Biochemist: Which surface does this 94-residue minibinder cover on its target, a TipAS antibiotic-recognition domain-containing protein from Clostridia?

Target: MGRILNMLYTGDLHPADCAMQDSAEYQAMCRESLKEVERFTEKLDAGMKAEFDCLMEHYLELTYLEKSETFCQGFRLGAGIMCEVFSENGREHA

Starting binder: SEKVARLIAQLLENNKTKRELQAERRQAVADGDEKTAKIVEERIEEVRRVLGELSRMLVQEMDEDEIVPLIVAHPNYAGNLNVLFYISLREKRQ

Backbone model:
Amino acid sequence: MGRILNMLYTGDLHPADCAMQDSAEYQAMCRESLKEVERFTEKLDAGMKAEFDCLMEHYLELTYLEKSETFCQGFRLGAGIMCEVFSENGREHA
Amino acid sequence: SEKVARLIAQLLENNKTKRELQAERRQAVADGDEKTAKIVEERIEEVRRVLGELSRMLVQEMDEDEIVPLIVAHPNYAGNLNVLFYISLREKRQ
């Protein structure tokens, strides 16, 4: 049984939690992002801080949807590619 | 350490619940079910309050240098965790 199929069978396959833990570049960007957002929001009054927080929540919902849809489309494309490859290589089925 | 692990688990579980509720809200809106959409929106707001409490508790237990690895470990939640922690760090410094 291949590694991926075994992970599926055991319930250990979690595409949504694919970690970027080893990316020093990503870690640095996270640190900088926290600091940049904090610096920007310190310039805002309380009303604008609330509007900014709301705007960020909407944008984050959008990016989550984009990430989820991108994963699904990539999976479908990869599967479709393999179907065409194997159909042309050995099988004459309609 | 056990307290922190428990709070992280609760934080991640509540983020998952929020995303599920956001999906329910989108479906209700698509169906034209304004009553359900409003009820689900109120539940989302309740979960947001719980997330804020958990985040505030975590920043009392963790340094900024410890928060970034948590964000990196959960890339599909990273944007939400980033915003949530910046708010808590801002409040802590005030």
């Amino acid at each position: 049984m291949g590694r991926i199929l075994n992970m599926l069978y055991t319930g250990d396959l979690h595409p949504a939690d694919c970690a970027m833990q080893d990316s020093a570049e990503y870690q640095a960007m996270c640190r900088e992002s926290l600091k940049e957002v904090e610096r920007f929001t310190e310039k805002l009054d309380a009303g604008m801080k609330a509007e900014f927080d709301c705007l960020m929540e909407h944008y984050l919902e959008l990016t989550y949807l984009e990430k989820s849809e991108t994963f699904c489309q990539g999976f479908r494309l990869g599967a479709g590619i393999m179907c065409e490859v194997f159909s042309e290589n050995g099988r004459e089925h309609a | 350490s056990e307290k922190v692990a428990r709070l992280i688990a609760q934080l991640l579980e509540n983020n998952k619940t929020k995303r599920e509720l956001q999906a329910e809200r989108r479906q209700a809106v698509a169906d034209g079910d304004e009553k359900t959409a409003k009820i689900v929106e109120e539940r989302i707001e309740e979960v947001r309050r719980v997330l804020g409490e958990l985040s505030r508790m975590l920043v009392q237990e963790m340094d900024e240098d410890e928060i970034v690895p948590l964000i990196v470990a959960h890339p599909n939640y990273a944007g939400n965790l980033n915003v949530l922690f910046y708010i808590s760090l801002r409040e802590k410094r005030q």

Structural biologist: It covers a mostly helical face, where the target's hydrophobic L34, V37, M56 and L60 lie among charged residues such as R31, E57 and E61. Every structure and binding outcome here is computed, not measured.

Biochemist: The first round mutates the binder with N82->I and R90->A. N82 rests on target L34, and R90 on target K49. How does binding change?

Structural biologist: Predicted binding improves, making this the current lead. I82 lies against target S33 and L34, while A90 grazes target E38. A more hydrophobic contact and relief of the repulsion from K49 could both help, but this round cannot separate them.

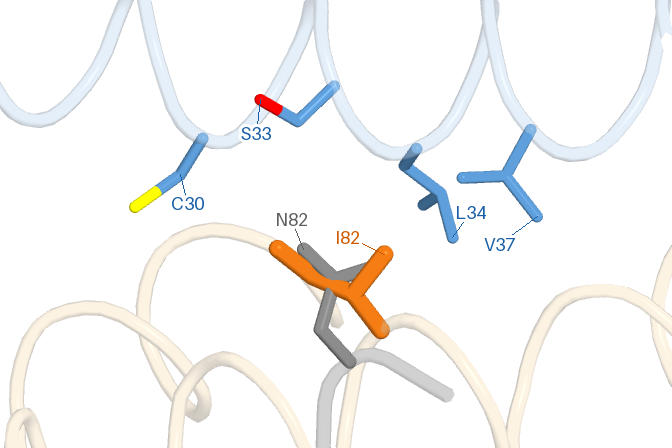
N82->I beside target C30, S33, L34 and V37, with the old side chain gray, the new one orange and target residues blue. The close-ups each come from a single predicted structure, whose polar contacts are dashed; the discussion ignores those that don't recur across predictions.

Biochemist: Is the V68->D, H74->N variant a weaker or stronger partner? V68 leans on target R31, and H74 hydrogen-bonds to target D17.

Structural biologist: Far weaker, by prediction. No reliable pose emerges, so lost valine packing or a lost hydrogen bond are only possible causes.

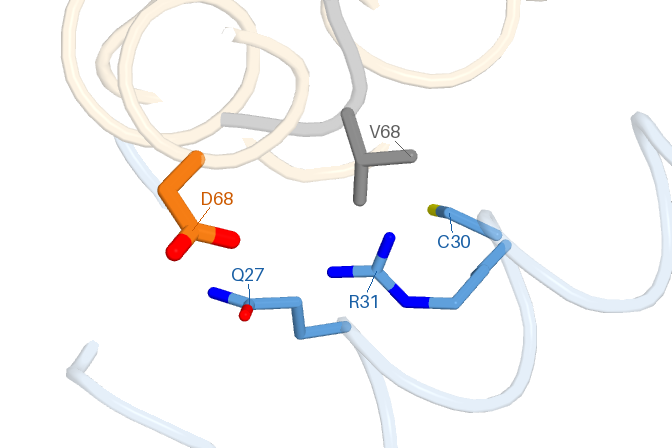
V68->D laid onto the lead's pose, with target Q27, C30 and R31.

Biochemist: Binder R19 touches target Y64, near the target's similarly positive K67. Would R19->H lose grip?

Structural biologist: No, the expected grip is about the same, and the lead keeps R19. Histidine still meets Y64, and the nearby like charge seems to cost little.

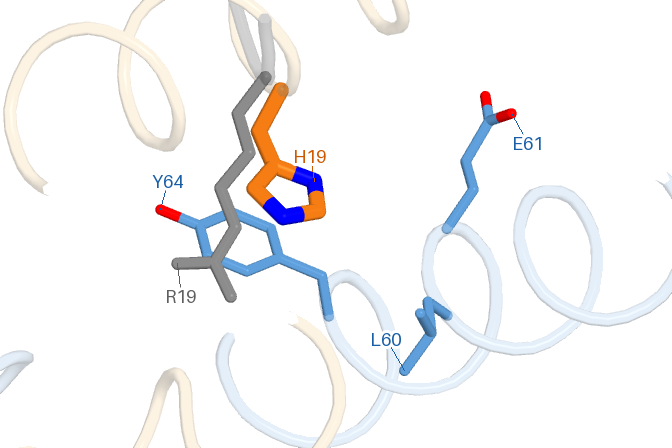
R19->H with target L60, E61 and Y64.

Biochemist: Binder D65 forms a salt bridge with target R31. What does D65->L do?

Structural biologist: It sharply erodes predicted binding, leaving the binder's placement uncertain. Leucine cannot pair with arginine's charge, which suggests that the bridge matters.

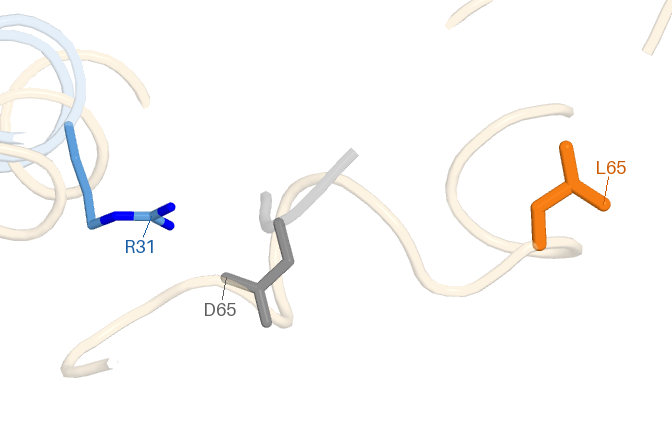
D65->L laid onto the lead's pose, with target R31.

Biochemist: Binder R26 bridges to target E61 and lies against L65. Is R26->V weaker or stronger?

Structural biologist: Much weaker, the prediction says, with no dependable pose. Valine probably lacks both the reach and the charge for this site.

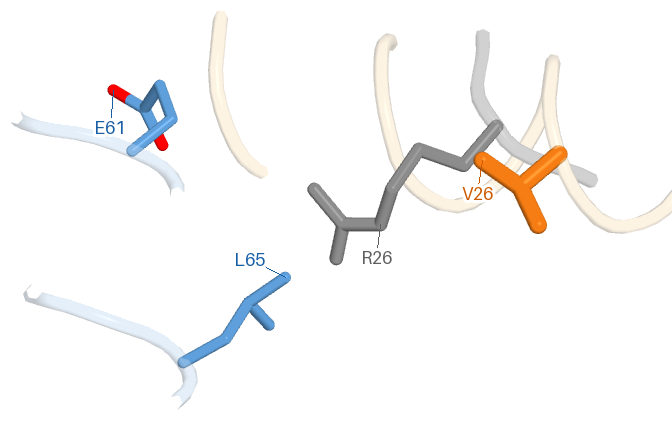
R26->V with target E61 and L65.

Biochemist: Binder Y86 contacts target V37, T41 and F52 and hydrogen-bonds to D53. Would Y86->L loosen the grip?

Structural biologist: Yes, the modelled grip loosens greatly. Leucine lacks the ring and hydroxyl, but without a trustworthy pose the cause stays unclear.

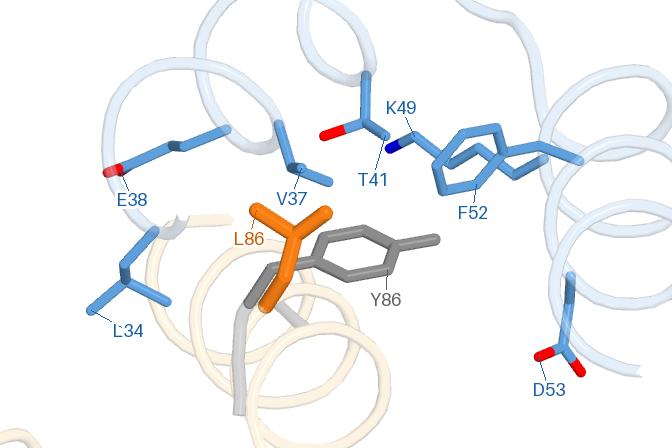
Y86->L with target V37, T41, F52 and D53.

Biochemist: Y86->F keeps the ring at that site, and comes with N80->D, where asparagine just brushes target L60. How does binding respond?

Structural biologist: Predicted binding falls steeply, and the pose is again unresolved. The missing hydroxyl, a new charge near hydrophobic L60, or both could be responsible.

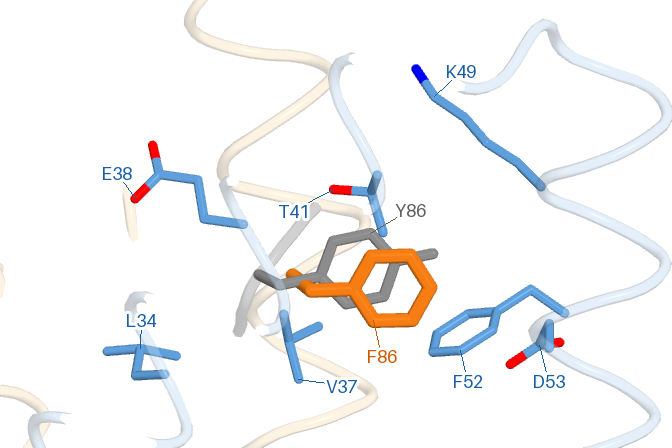
Y86->F with target V37, T41, F52 and D53.

Biochemist: R26->I replaces the arginine on target E61 and L65, and N80->M the asparagine near target L60. Weaker or stronger together?

Structural biologist: Weaker, as computed, so the lead stands. I26 finds no lasting partner, M80 only skims L60, and binder Q22 loses contact with E61. As with valine, the lost salt bridge is a plausible cause, though methionine may contribute.

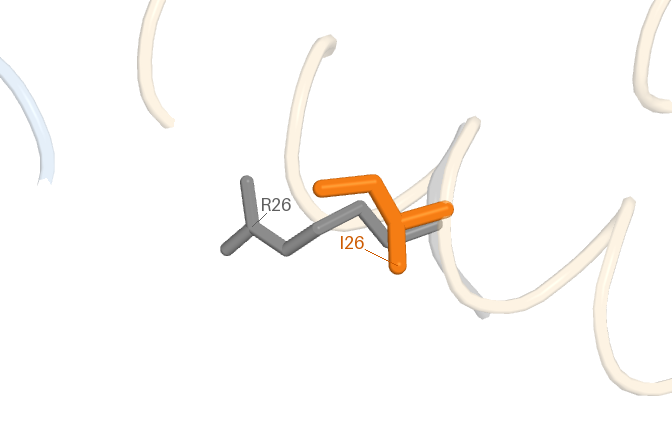
R26->I with the old binder laid onto the new pose and no target residue close enough to draw.

Biochemist: Binder P69 makes no consistent target contact. Would P69->N lose grip?

Structural biologist: No, its predicted grip tightens, and it becomes the current lead. N69 hydrogen-bonds to target Q27, so an amide apparently puts an idle position to use.

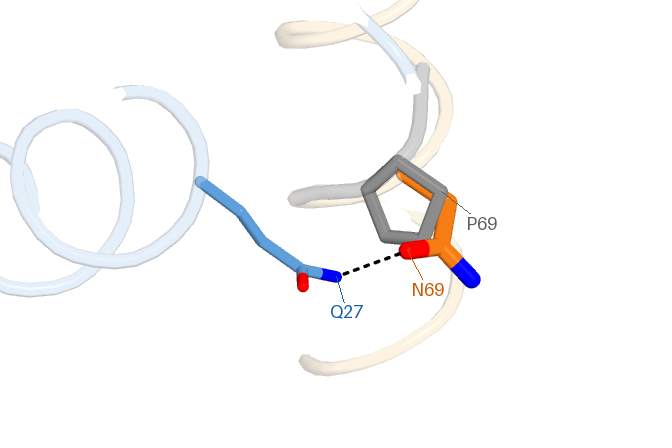
P69->N with target Q27.

Biochemist: Binder I82 sits against target S33 and L34. How does I82->T affect binding?

Structural biologist: It erodes modelled binding, so isoleucine stays. Threonine keeps both contacts, and binder Q22 even gains a hydrogen bond to target E57. I infer that this patch prefers a larger, nonpolar side chain.

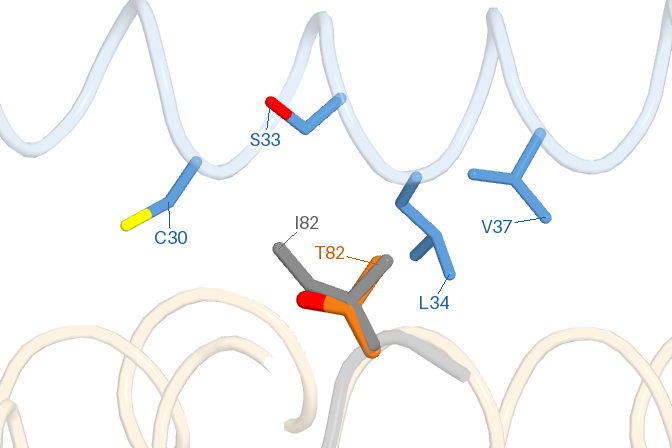
I82->T with target C30, S33, L34 and V37.

Biochemist: Binder V83 nestles against target M56 and L60. Is V83->H a weaker or stronger partner?

Structural biologist: Apparently neither, in the prediction, and valine stays. Histidine keeps those contacts and adds hydrogen bonds to target D53 and E57. The cost of stripping water from these polar groups may cancel the gain.

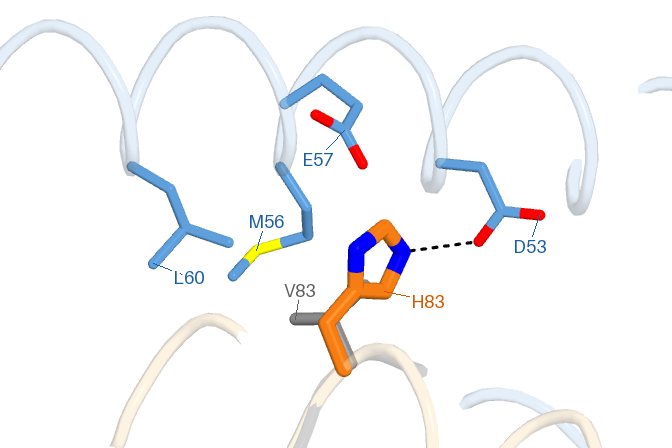
V83->H with target D53, M56, E57 and L60.

Biochemist: Y86->G removes the side chain that meets target V37, T41, F52 and D53. Would the grip loosen?

Structural biologist: No, it is predicted to tighten, and this becomes the current lead. G86 only grazes target L34, V37 and E38. Elsewhere, binder E64 gains salt bridges to target R31 and K35, and binder K18 settles against target E57, while binder I82 and V83 lose target L34 and L60, respectively. Removing the bulk may let the binder reseat, whereas leucine perhaps sacrifices tyrosine's contacts without freeing enough room.

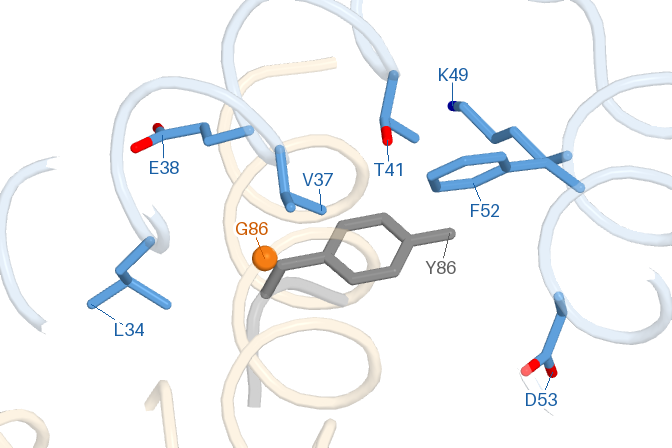
Y86->G with target L34, V37, E38, T41, F52 and D53.

Biochemist: Binder I67 hardly reaches target L34. What does I67->V change?

Structural biologist: Predicted binding stays about level, and the lead keeps isoleucine. Valine makes the same glancing contact, so the extra carbon probably contributes little.

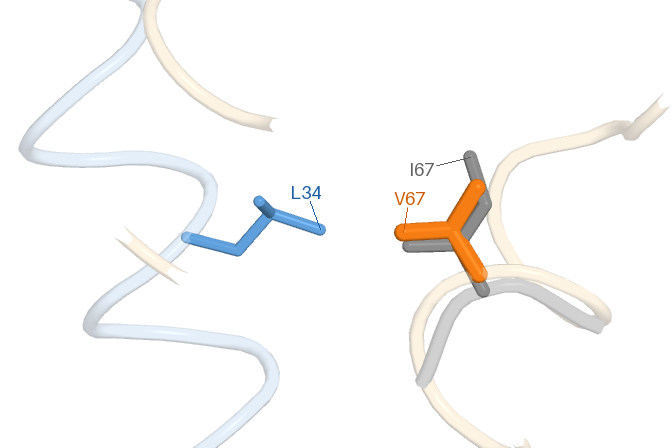
I67->V with target L34.

Biochemist: Binder N76 rests on target A16, and G86 skims target L34, V37 and E38. Is N76->D with G86->K weaker or stronger?

Structural biologist: Weaker, by prediction, so neither is kept. D76 retains A16 and gains backbone hydrogen bonds with target D17 and K67, plus a salt bridge to K67. K86 touches V37 and bridges to target D53. However, binder K18, I82 and I87 lose their packing against target E57, C30 and T41, respectively. Renewed bulk at 86 may disturb the fit, but either mutation could be responsible.

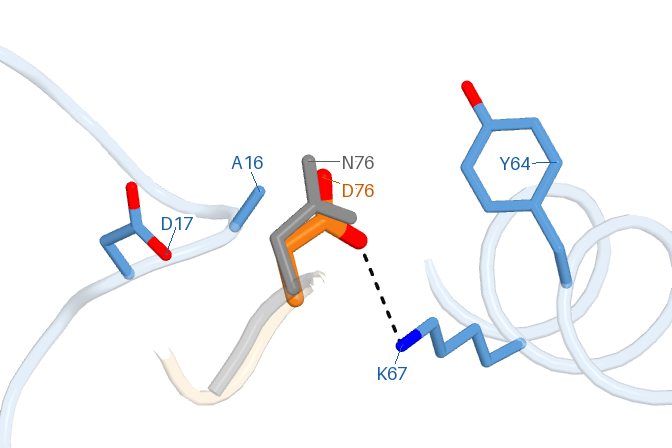
N76->D with target A16, D17, Y64 and K67.

Biochemist: Binder N80 still only brushes target L60. Would N80->Q lose grip?

Structural biologist: No, the computed grip is much the same, and N80 stays. The longer glutamine lies more fully against L60, apparently to little benefit.

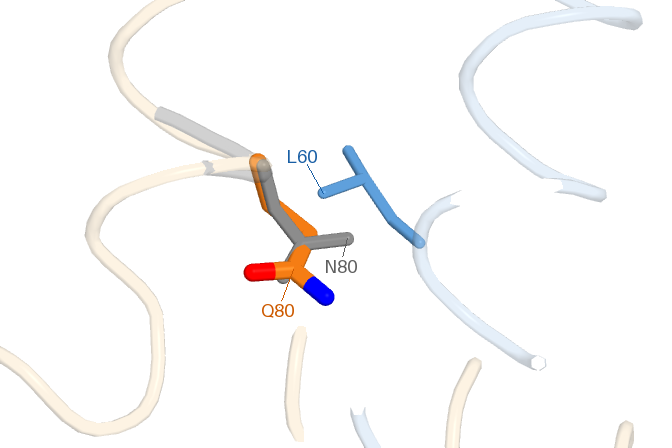
N80->Q with target L60.

Biochemist: G86->A adds a methyl group where glycine grazes target L34, V37 and E38. How does that change binding?

Structural biologist: It leaves predicted binding roughly as is, so glycine stays. Alanine meets V37 and E38, and binder R48 gains target D53, while binder I82 loses target C30 and binder A90 loses E38. A methyl seems small enough to fit.

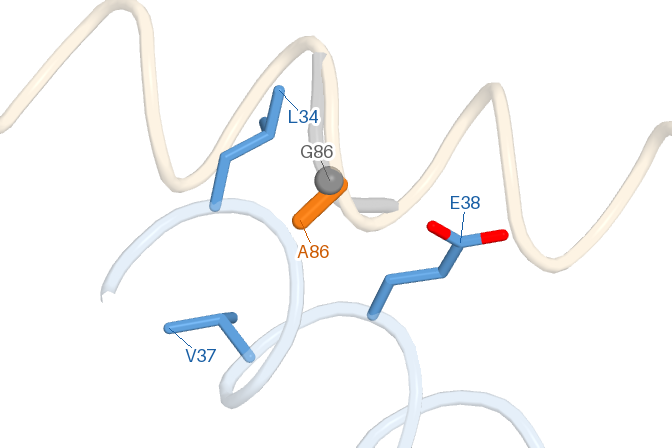
G86->A with target L34, V37 and E38.

Biochemist: Which design ranks best overall?

Structural biologist: The one carrying P69->N, N82->I, Y86->G and R90->A. Its predicted binding is far better than the starting binder's, and its interface is confidently modelled.

Its sequence: SEKVARLIAQLLENNKTKRELQAERRQAVADGDEKTAKIVEERIEEVRRVLGELSRMLVQEMDEDEIVNLIVAHPNYAGNLIVLFGISLAEKRQ

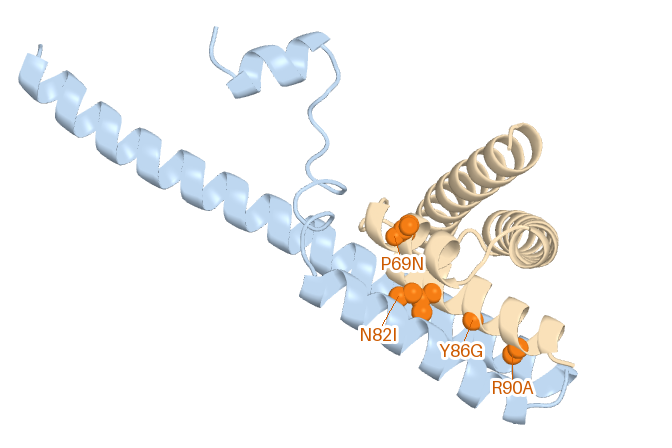
The whole final complex, with the target pale blue, the binder pale orange and side chains that differ from the start as orange spheres.

Biochemist: So what does this target want from a binder?

Structural biologist: The predictions favor complementary charges around hydrophobic packing. Keep an acid at binder position 65 for target R31, a long basic side chain at 26 for target E61, and a hydrogen-bonding amide at 69 for target Q27. Position 82 favors isoleucine over threonine, and 86 does best with glycine or alanine. In the best model, binder V72 and I87 add nonpolar packing, and binder K18, R25, R48, E64 and R93 add salt bridges, though no round mutates them.

The predictions argue against replacing the charges at 26 or 65 with hydrophobic residues, against leucine at 86, and against combining V68->D with H74->N. Extra contacts at 80 and 83 bring no clear predicted gain, so judge a side chain by how the whole interface fits around it.